Designing a minibinder against a DUF4352 domain-containing protein

The target is a DUF4352 domain-containing protein from Microcystis.

Target sequence: MKKGFFRWLPILALTIALSSNFYQNHDDIAQARNSRRVSNGFAFEIQNCNKDNNSVVCTFMVANLGEVRDLYFYPKDSIIIDSTGKQLKGSEGRIGGIGRDMVWVRDMPSRVPINGKILFKGNLPGRIVYLRLVGPGFSVEWR

Starting binder sequence: MTMEEYRKLKRFYEENYDVFFALGEKFFLERQRYGKLSPEGRAFADLLEEMTRIFDEYEALEQ

This is the structural model for those sequences.
């Protein structure tokens, strides 16, 4: 009994520690009950922000609540901030597979949710406490 | 296109990013204000999309 119990405890502790680190940094903003924001008739909803060693990737949905029109999104003017006060600007993003550092979605259909993501290069050691996505004609933020 | 040509294109884009950014904003606002893109604006938007496809393809090849 002692030998069997001792042999798997270190493995379990490592697994829990690794899972705790991922879980702790995984969903700070996305756990907010109301993650939907509307600006200029574009409805944004944060799905998830995931950290790793050298980047943060946030995923979202965006829908055009008005008639068909264009959406322009500026990853490099968008920011994320952690609990230590460290700030990163976006490096690239995508909406419906369109983008990089200048995301121009032409003829975005009315009321069709489209997947998007933004990459922030750098390490955010603290808990994510602020996210802002910007483009010409919209600005949405989560605290 | 060759890997050398891709690297020259990417360098040109990066070195002139502020110009590309300013043109993109200008033509987007033109579409927003007047409901249509000029032929120049359409050509620029098409160019951005094509450059994105090229960069994605060749960056994947570099891995």
């Amino acid at each position: 009994m002692k030998k069997g119990f001792f042999r798997w405890l270190p493995i379990l502790a490592l697994t829990i520690a690794l899972s705790s680190n991922f879980y702790q940094n995984h969903d700070d903003i996305a756990q907010a009950r109301n993650s939907r924001r509307v600006s200029n008739g574009f409805a944004f909803e944060i799905q998830n922000c995931n950290k790793d060693n050298n980047s943060v990737v946030c995923t979202f949905m965006v829908a055009n609540l008005g008639e068909v029109r264009d959406l322009y999104f500026y990853p490099k003017d968008s920011i994320i901030i952690d609990s230590t006060g460290k700030q990163l600007k976006g490096s690239e993003g995508r909406i419906g597979g369109i983008g990089r550092d200048m995301v121009w979605v032409r003829d975005m259909p009315s009321r069709v949710p489209i997947n998007g993501k933004i990459l922030f290069k750098g390490n955010l050691p603290g808990r994510i406490v602020y996210l802002r996505l910007v483009g010409p004609g919209f600005s949405v933020e989560w605290r | 296109m060759t890997m050398e040509e891709y690297r020259k294109l990417k360098r040109f884009y990066e070195e002139n990013y502020d110009v590309f950014f300013a043109l993109g904003e200008k033509f987007f606002l033109e579409r927003q204000r007047y409901g249509k893109l000029s032929p120049e604006g359409r050509a620029f938007a098409d160019l951005l999309e094509e450059m994105t496809r090229i960069f994605d393809e060749y960056e994947a090849l570099e891995q």

All structures and binding outcomes here are computed predictions, and none has been measured.

Q: Imagine a variant that differs from the starting binder only by F20W/F28W/F44L. How would its affinity compare?

A: Its predicted affinity is far lower. Binder F28 originally nestles among target D70, L71, Y72, W104 and P136, while binder F20 and F44 only graze target M102 and W104, respectively. The variant cannot be placed reliably on the target. Tryptophan may be too bulky at position 28, but no single edit can be blamed. The starting binder remains the parent sequence.

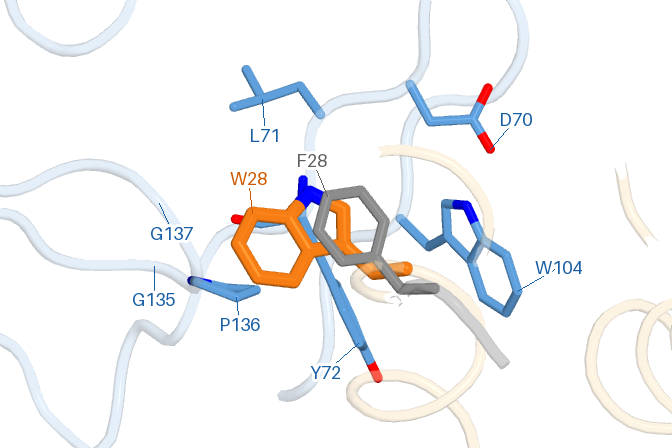
F28W near target D70, Y72, W104 and P136, with the variant laid onto the starting pose, the old side chain gray, the new one orange and target residues blue. Each close-up shows one of several predicted models, with close polar atoms joined by dashes; some don't hold up in repeat predictions, and the text doesn't count them.

Q: After R31K/A45L/T52D, how well does the binder bind?

A: Better, by prediction. Binder K31 keeps the arginine's salt bridges to target D70 and D107, and L45 puts a larger hydrophobic group against target W104 and R106. Binder D52 stays against target R100 and reaches G99, though it sits near the like-charged D101. Elsewhere, binder D46 loses its salt bridge to target R106. The contacts do not single out a cause, and all three edits enter the parent sequence.

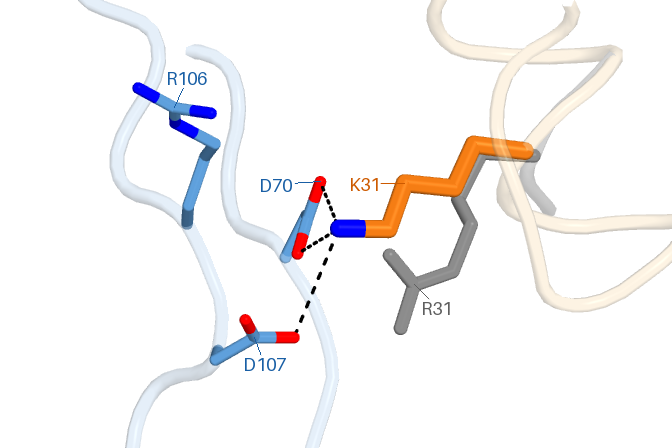
R31K beside target D70, R106 and D107.

Q: Does F21K/L48K help, hurt or make no difference?

A: It is predicted to help. Both old side chains lie against target M102, with F21 also meeting target Y74. Binder K21 keeps the Y74 contact and adds a salt bridge to target D77, while K48 keeps the M102 contact and pairs with target D101. Lysine plausibly suits these sites because its carbon chain covers nonpolar surface while its tip reaches an acid. Both edits are carried forward.

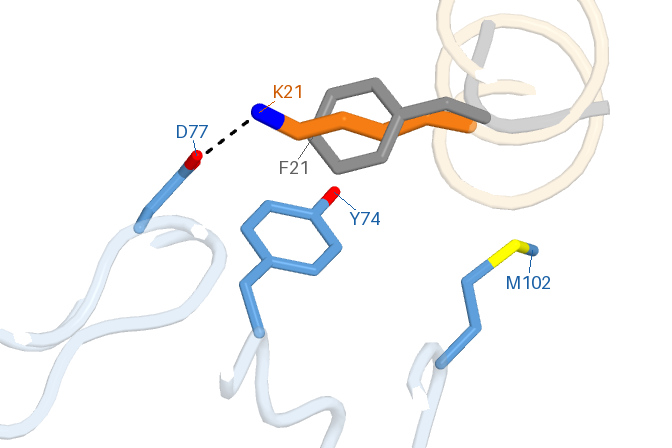
F21K beside target Y74, D77 and M102.

Q: Suppose the only edit to the parent sequence is E25L. How would affinity compare?

A: Predicted affinity is higher. Binder position 25 gives up a hydrogen bond to target Y74 but stays against target P136, and binder K21 now reaches target M102. A glutamate beside these rings may cost more in lost hydration than its hydrogen bond repays. L25 joins the parent sequence.

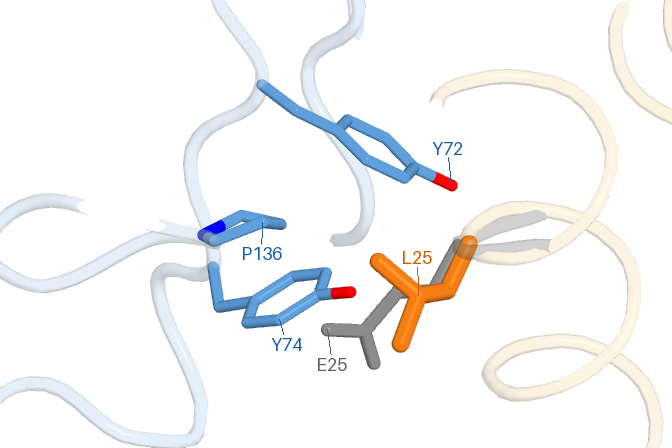
E25L beside target Y72, Y74 and P136.

Q: How well does the binder bind after L45D?

A: It is expected to bind less well. Binder L45 rests on target W104 and R106, whereas aspartate forms a salt bridge with R106 and loses the tryptophan. The charge pair apparently cannot make up for the nonpolar contact with that ring, so L45 stays.

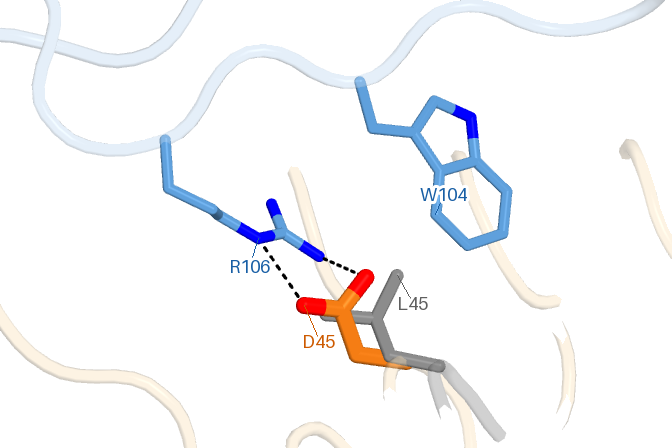
L45D beside target W104 and R106.

Q: How would you rate L25A/L45A: helpful, harmful or neutral?

A: Neutral, in the prediction. Binder A25 loses target P136 and only brushes Y72 and Y74. Binder A45 still meets target W104 and R106, and binder D46 regains its salt bridge to R106. Neither leucine seems essential, which suggests that E25L gained mainly by removing glutamate. The parent sequence is unchanged.

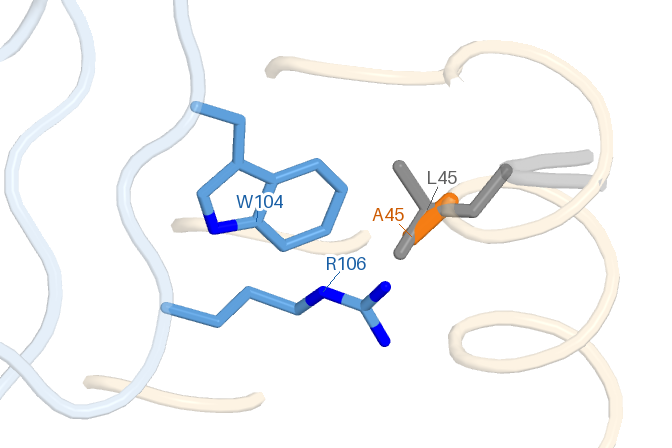
L45A beside target W104 and R106.

Q: Picture the parent sequence with Y13K alone. Where would its affinity stand?

A: Computed affinity is roughly unchanged. Binder Y13 leans on target D101 and hydrogen-bonds to it, and lysine substitutes a salt bridge. Meanwhile binder K48 trades its own bridge to D101 for hydrogen bonds to the target backbone at G99 and M102. One lysine seems simply to take over the other's partner, and the edit is not kept.

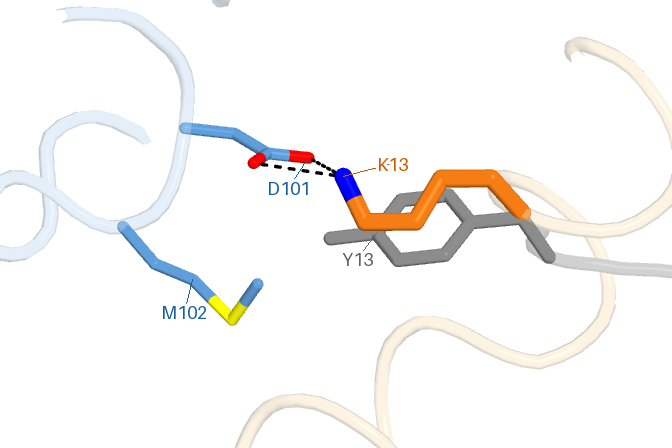
Y13K beside target D101 and M102.

Q: With K21M/D56E in place, how well does the binder bind?

A: Far less well, by prediction. Binder M21 keeps target M102 but loses Y74 and the salt bridge to D77. Binder D56 pairs with target R94 and R100, while the longer glutamate pairs only with R94. Either loss could matter, and both edits are dropped. Notice that preserving a charge need not preserve its partners.

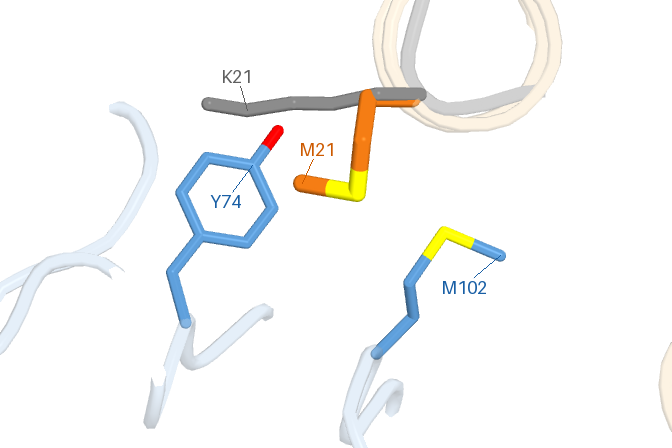
K21M near target Y74 and M102, with the old binder laid onto the new pose.

Q: Is K21F/K48Y a help, a hindrance or neither?

A: A large predicted hindrance. Binder F21 still touches target Y74, and Y48 touches target M102, but the salt bridges to target D77 and D101 disappear. A new bridge from binder D52 to target R100 does not rescue the variant. This supports the inference that the acidic patch favors positive partners, and both lysines stay.

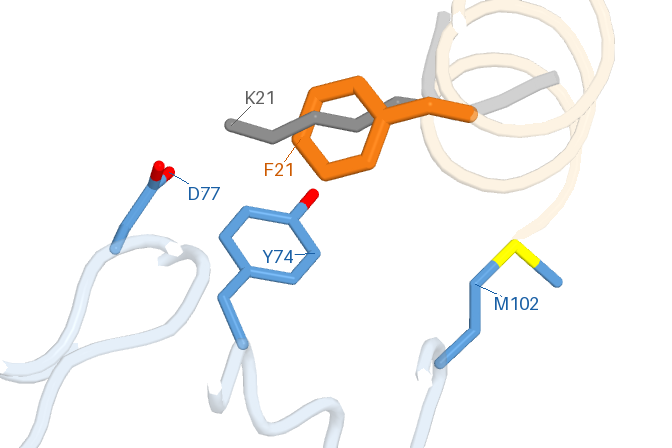
K21F beside target Y74, D77 and M102.

Q: If a variant differs from the parent sequence only by K21N, how does its affinity compare?

A: Modelled affinity is lower. The short, neutral asparagine loses the salt bridge to target D77 and merely skims Y72, Y74 and M102, although binder L25 gains contact with target Y72. This edit isolates position 21, where lysine's combination of reach and charge probably matters. K21 is retained.

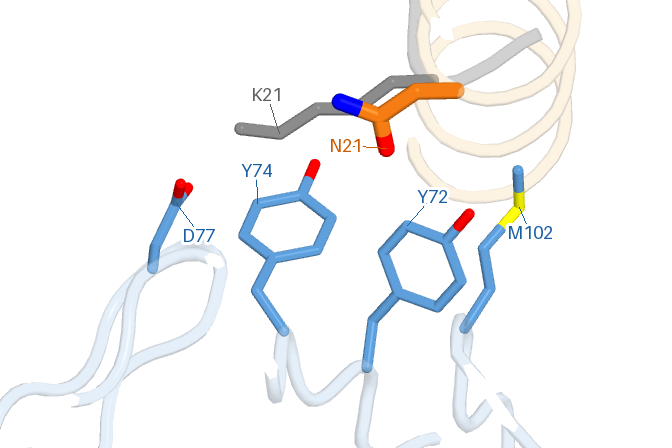
K21N among target Y72, Y74, D77 and M102.

Q: After Y13F/F28Q/D56K, how well does the binder hold the target?

A: Much less well in the prediction, and its pose shifts. Binder F13 lacks the hydroxyl that bonded to target D101. Binder Q28 keeps target Y72 but loses D70, W104 and P136. Binder K56 touches target R94, with the salt bridges to R94 and R100 gone. Both the lost ring at 28 and the reversed charge at 56 are plausible causes, and none of the edits is kept.

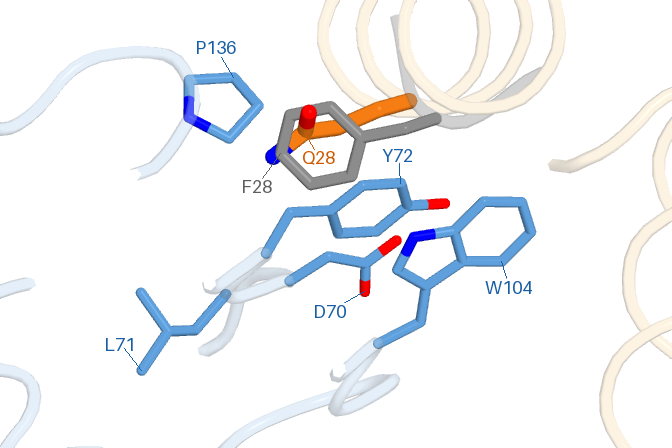
F28Q among target D70, L71, Y72, W104 and P136.

Q: Does K8E/G24P/L25A help, hurt or leave things level?

A: It is predicted to hurt greatly, and the binder sits differently. Binder position 8 has no lasting target contact either way, and A25 loses target P136, a loss tolerated earlier. Binder G24 scarcely reaches target Y72 and W104, whereas proline presses against them. Proline is the likeliest cause, since it adds bulk and disrupts a helix's backbone hydrogen bonding, but it is not tested alone. The parent sequence stands.

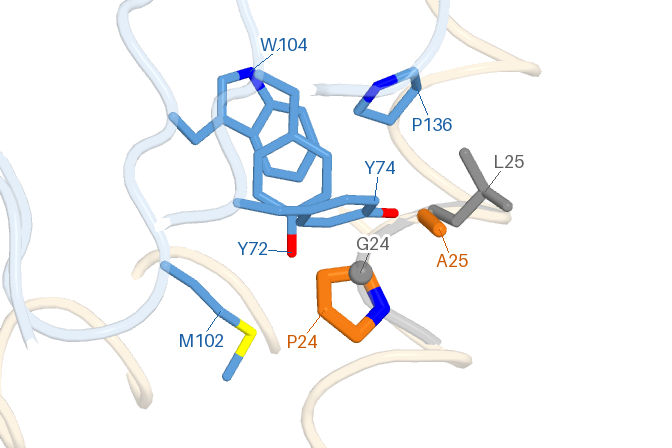
L25A and G24P near target Y72, Y74, M102, W104 and P136.

Q: Imagine the parent sequence carrying L25K/R42E. How would affinity compare?

A: Predicted affinity is comparable. Binder K25 leaves target P136 and lightly touches Y72 and Y74. Binder E42 turns a like-charge encounter with target R106 into a salt bridge. A loss and a gain may cancel, or both may be minor. Neither edit is carried forward.

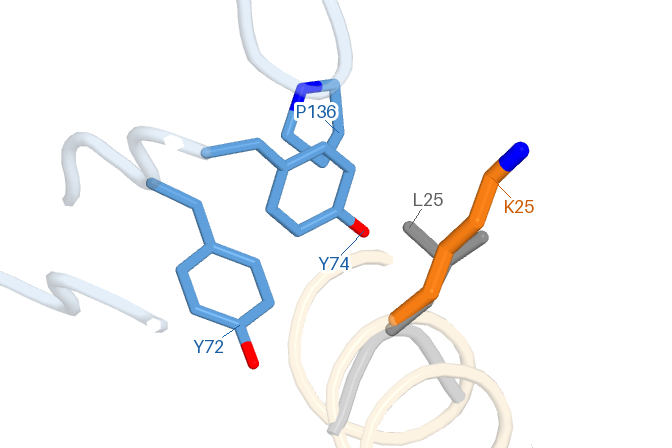
L25K beside target Y72, Y74 and P136.

Q: How well does the binder bind after F28E/L45A?

A: It is expected to bind far less well, in an altered pose. Binder E28 keeps target Y72, loses W104 and P136, and brings a negative charge close to target D70. Binder F27 also leaves target W104, while A45 keeps the leucine's partners. Since alanine at 45 was tolerated before, suspicion falls on F28E. Both edits are discarded.

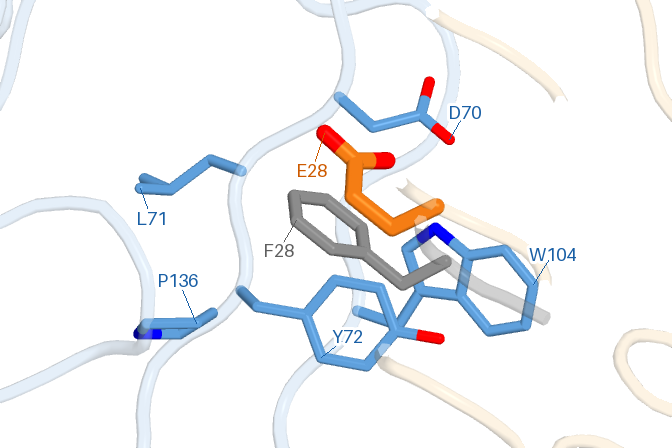
F28E among target D70, L71, Y72, W104 and P136.

Q: What is your verdict on F27Y/E49K: helps, hurts or neutral?

A: Neutral, as computed. Binder Y27 lies against target W104 as the phenylalanine does. Binder K49 loses the glutamate's salt bridge to target R106 and finds no stable partner, suggesting that this bridge contributes little. The parent sequence stays as it is.

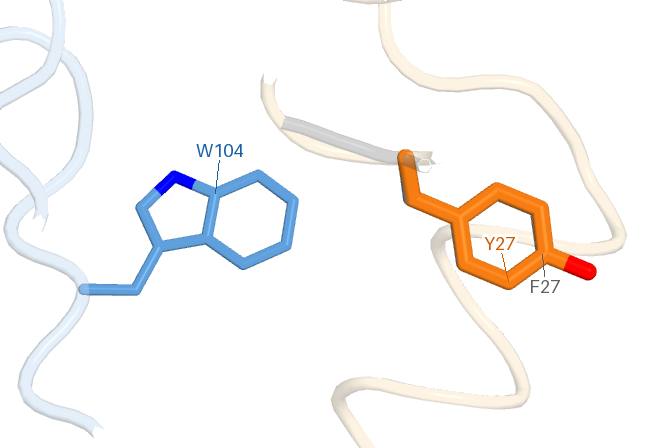
F27Y beside target W104, with the old binder laid onto the new pose.

Q: Take a variant that differs only by F20N/F55L. How would its affinity compare with that of the parent sequence?

A: It is predicted to be about the same. Binder position 20 makes only glancing contact before and after, and L55 rests against target R100 as F55 does. Elsewhere, binder D46 pairs with target R106, and binder K48 bonds to the backbone of target M102. Neither ring appears essential, and the edits are not adopted.

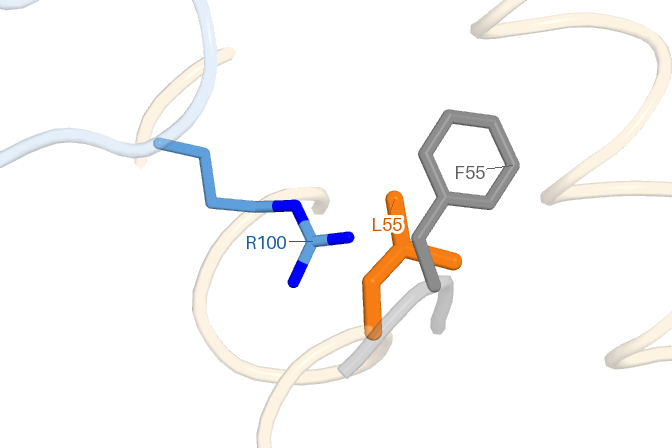
F55L beside target R100.

The best design overall carries F21K/E25L/R31K/A45L/L48K/T52D. It is predicted to bind far better than the starting binder, with a confidently modelled interface.

Final binder sequence: MTMEEYRKLKRFYEENYDVFKALGLKFFLEKQRYGKLSPEGRAFLDLKEEMDRIFDEYEALEQ

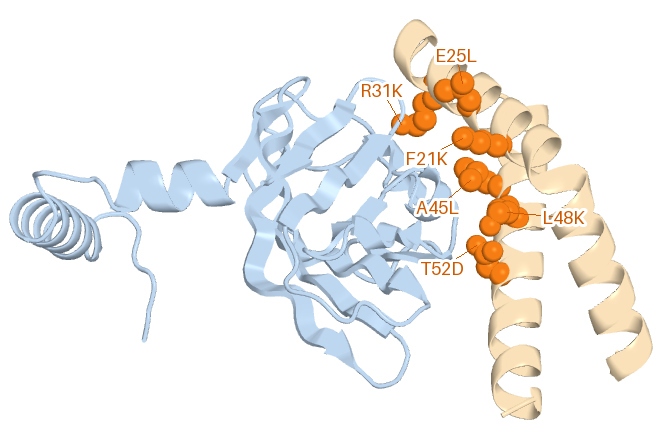
The whole final complex, with the target pale blue, the binder pale orange and side chains that differ from the start as orange spheres.

The predictions favor a binder that covers the target's nonpolar patch at Y72, W104 and P136 and matches the charges around it. Phenylalanine at binder position 28 appears central: every variant replacing it fares far worse, though each has other edits too. Around it, the favored binder has an aromatic ring at 27, leucine at 37, and leucine or alanine at 45. It retains glycine at 24, where proline is suspect, and avoids glutamate at 25 and aspartate at 45.

Among the charges, the clearest predicted preference is lysine at binder position 21, reaching across target Y74 and M102 to D77. Less directly, the predictions favor a lysine facing target D101, supplied by position 48, and aspartate at 56 facing target R94 and R100. A positive side chain at 31 pairs with target D70 and D107. Extra salt bridges to target R106 show no clear predicted benefit, and are best not bought at the cost of contact with target W104.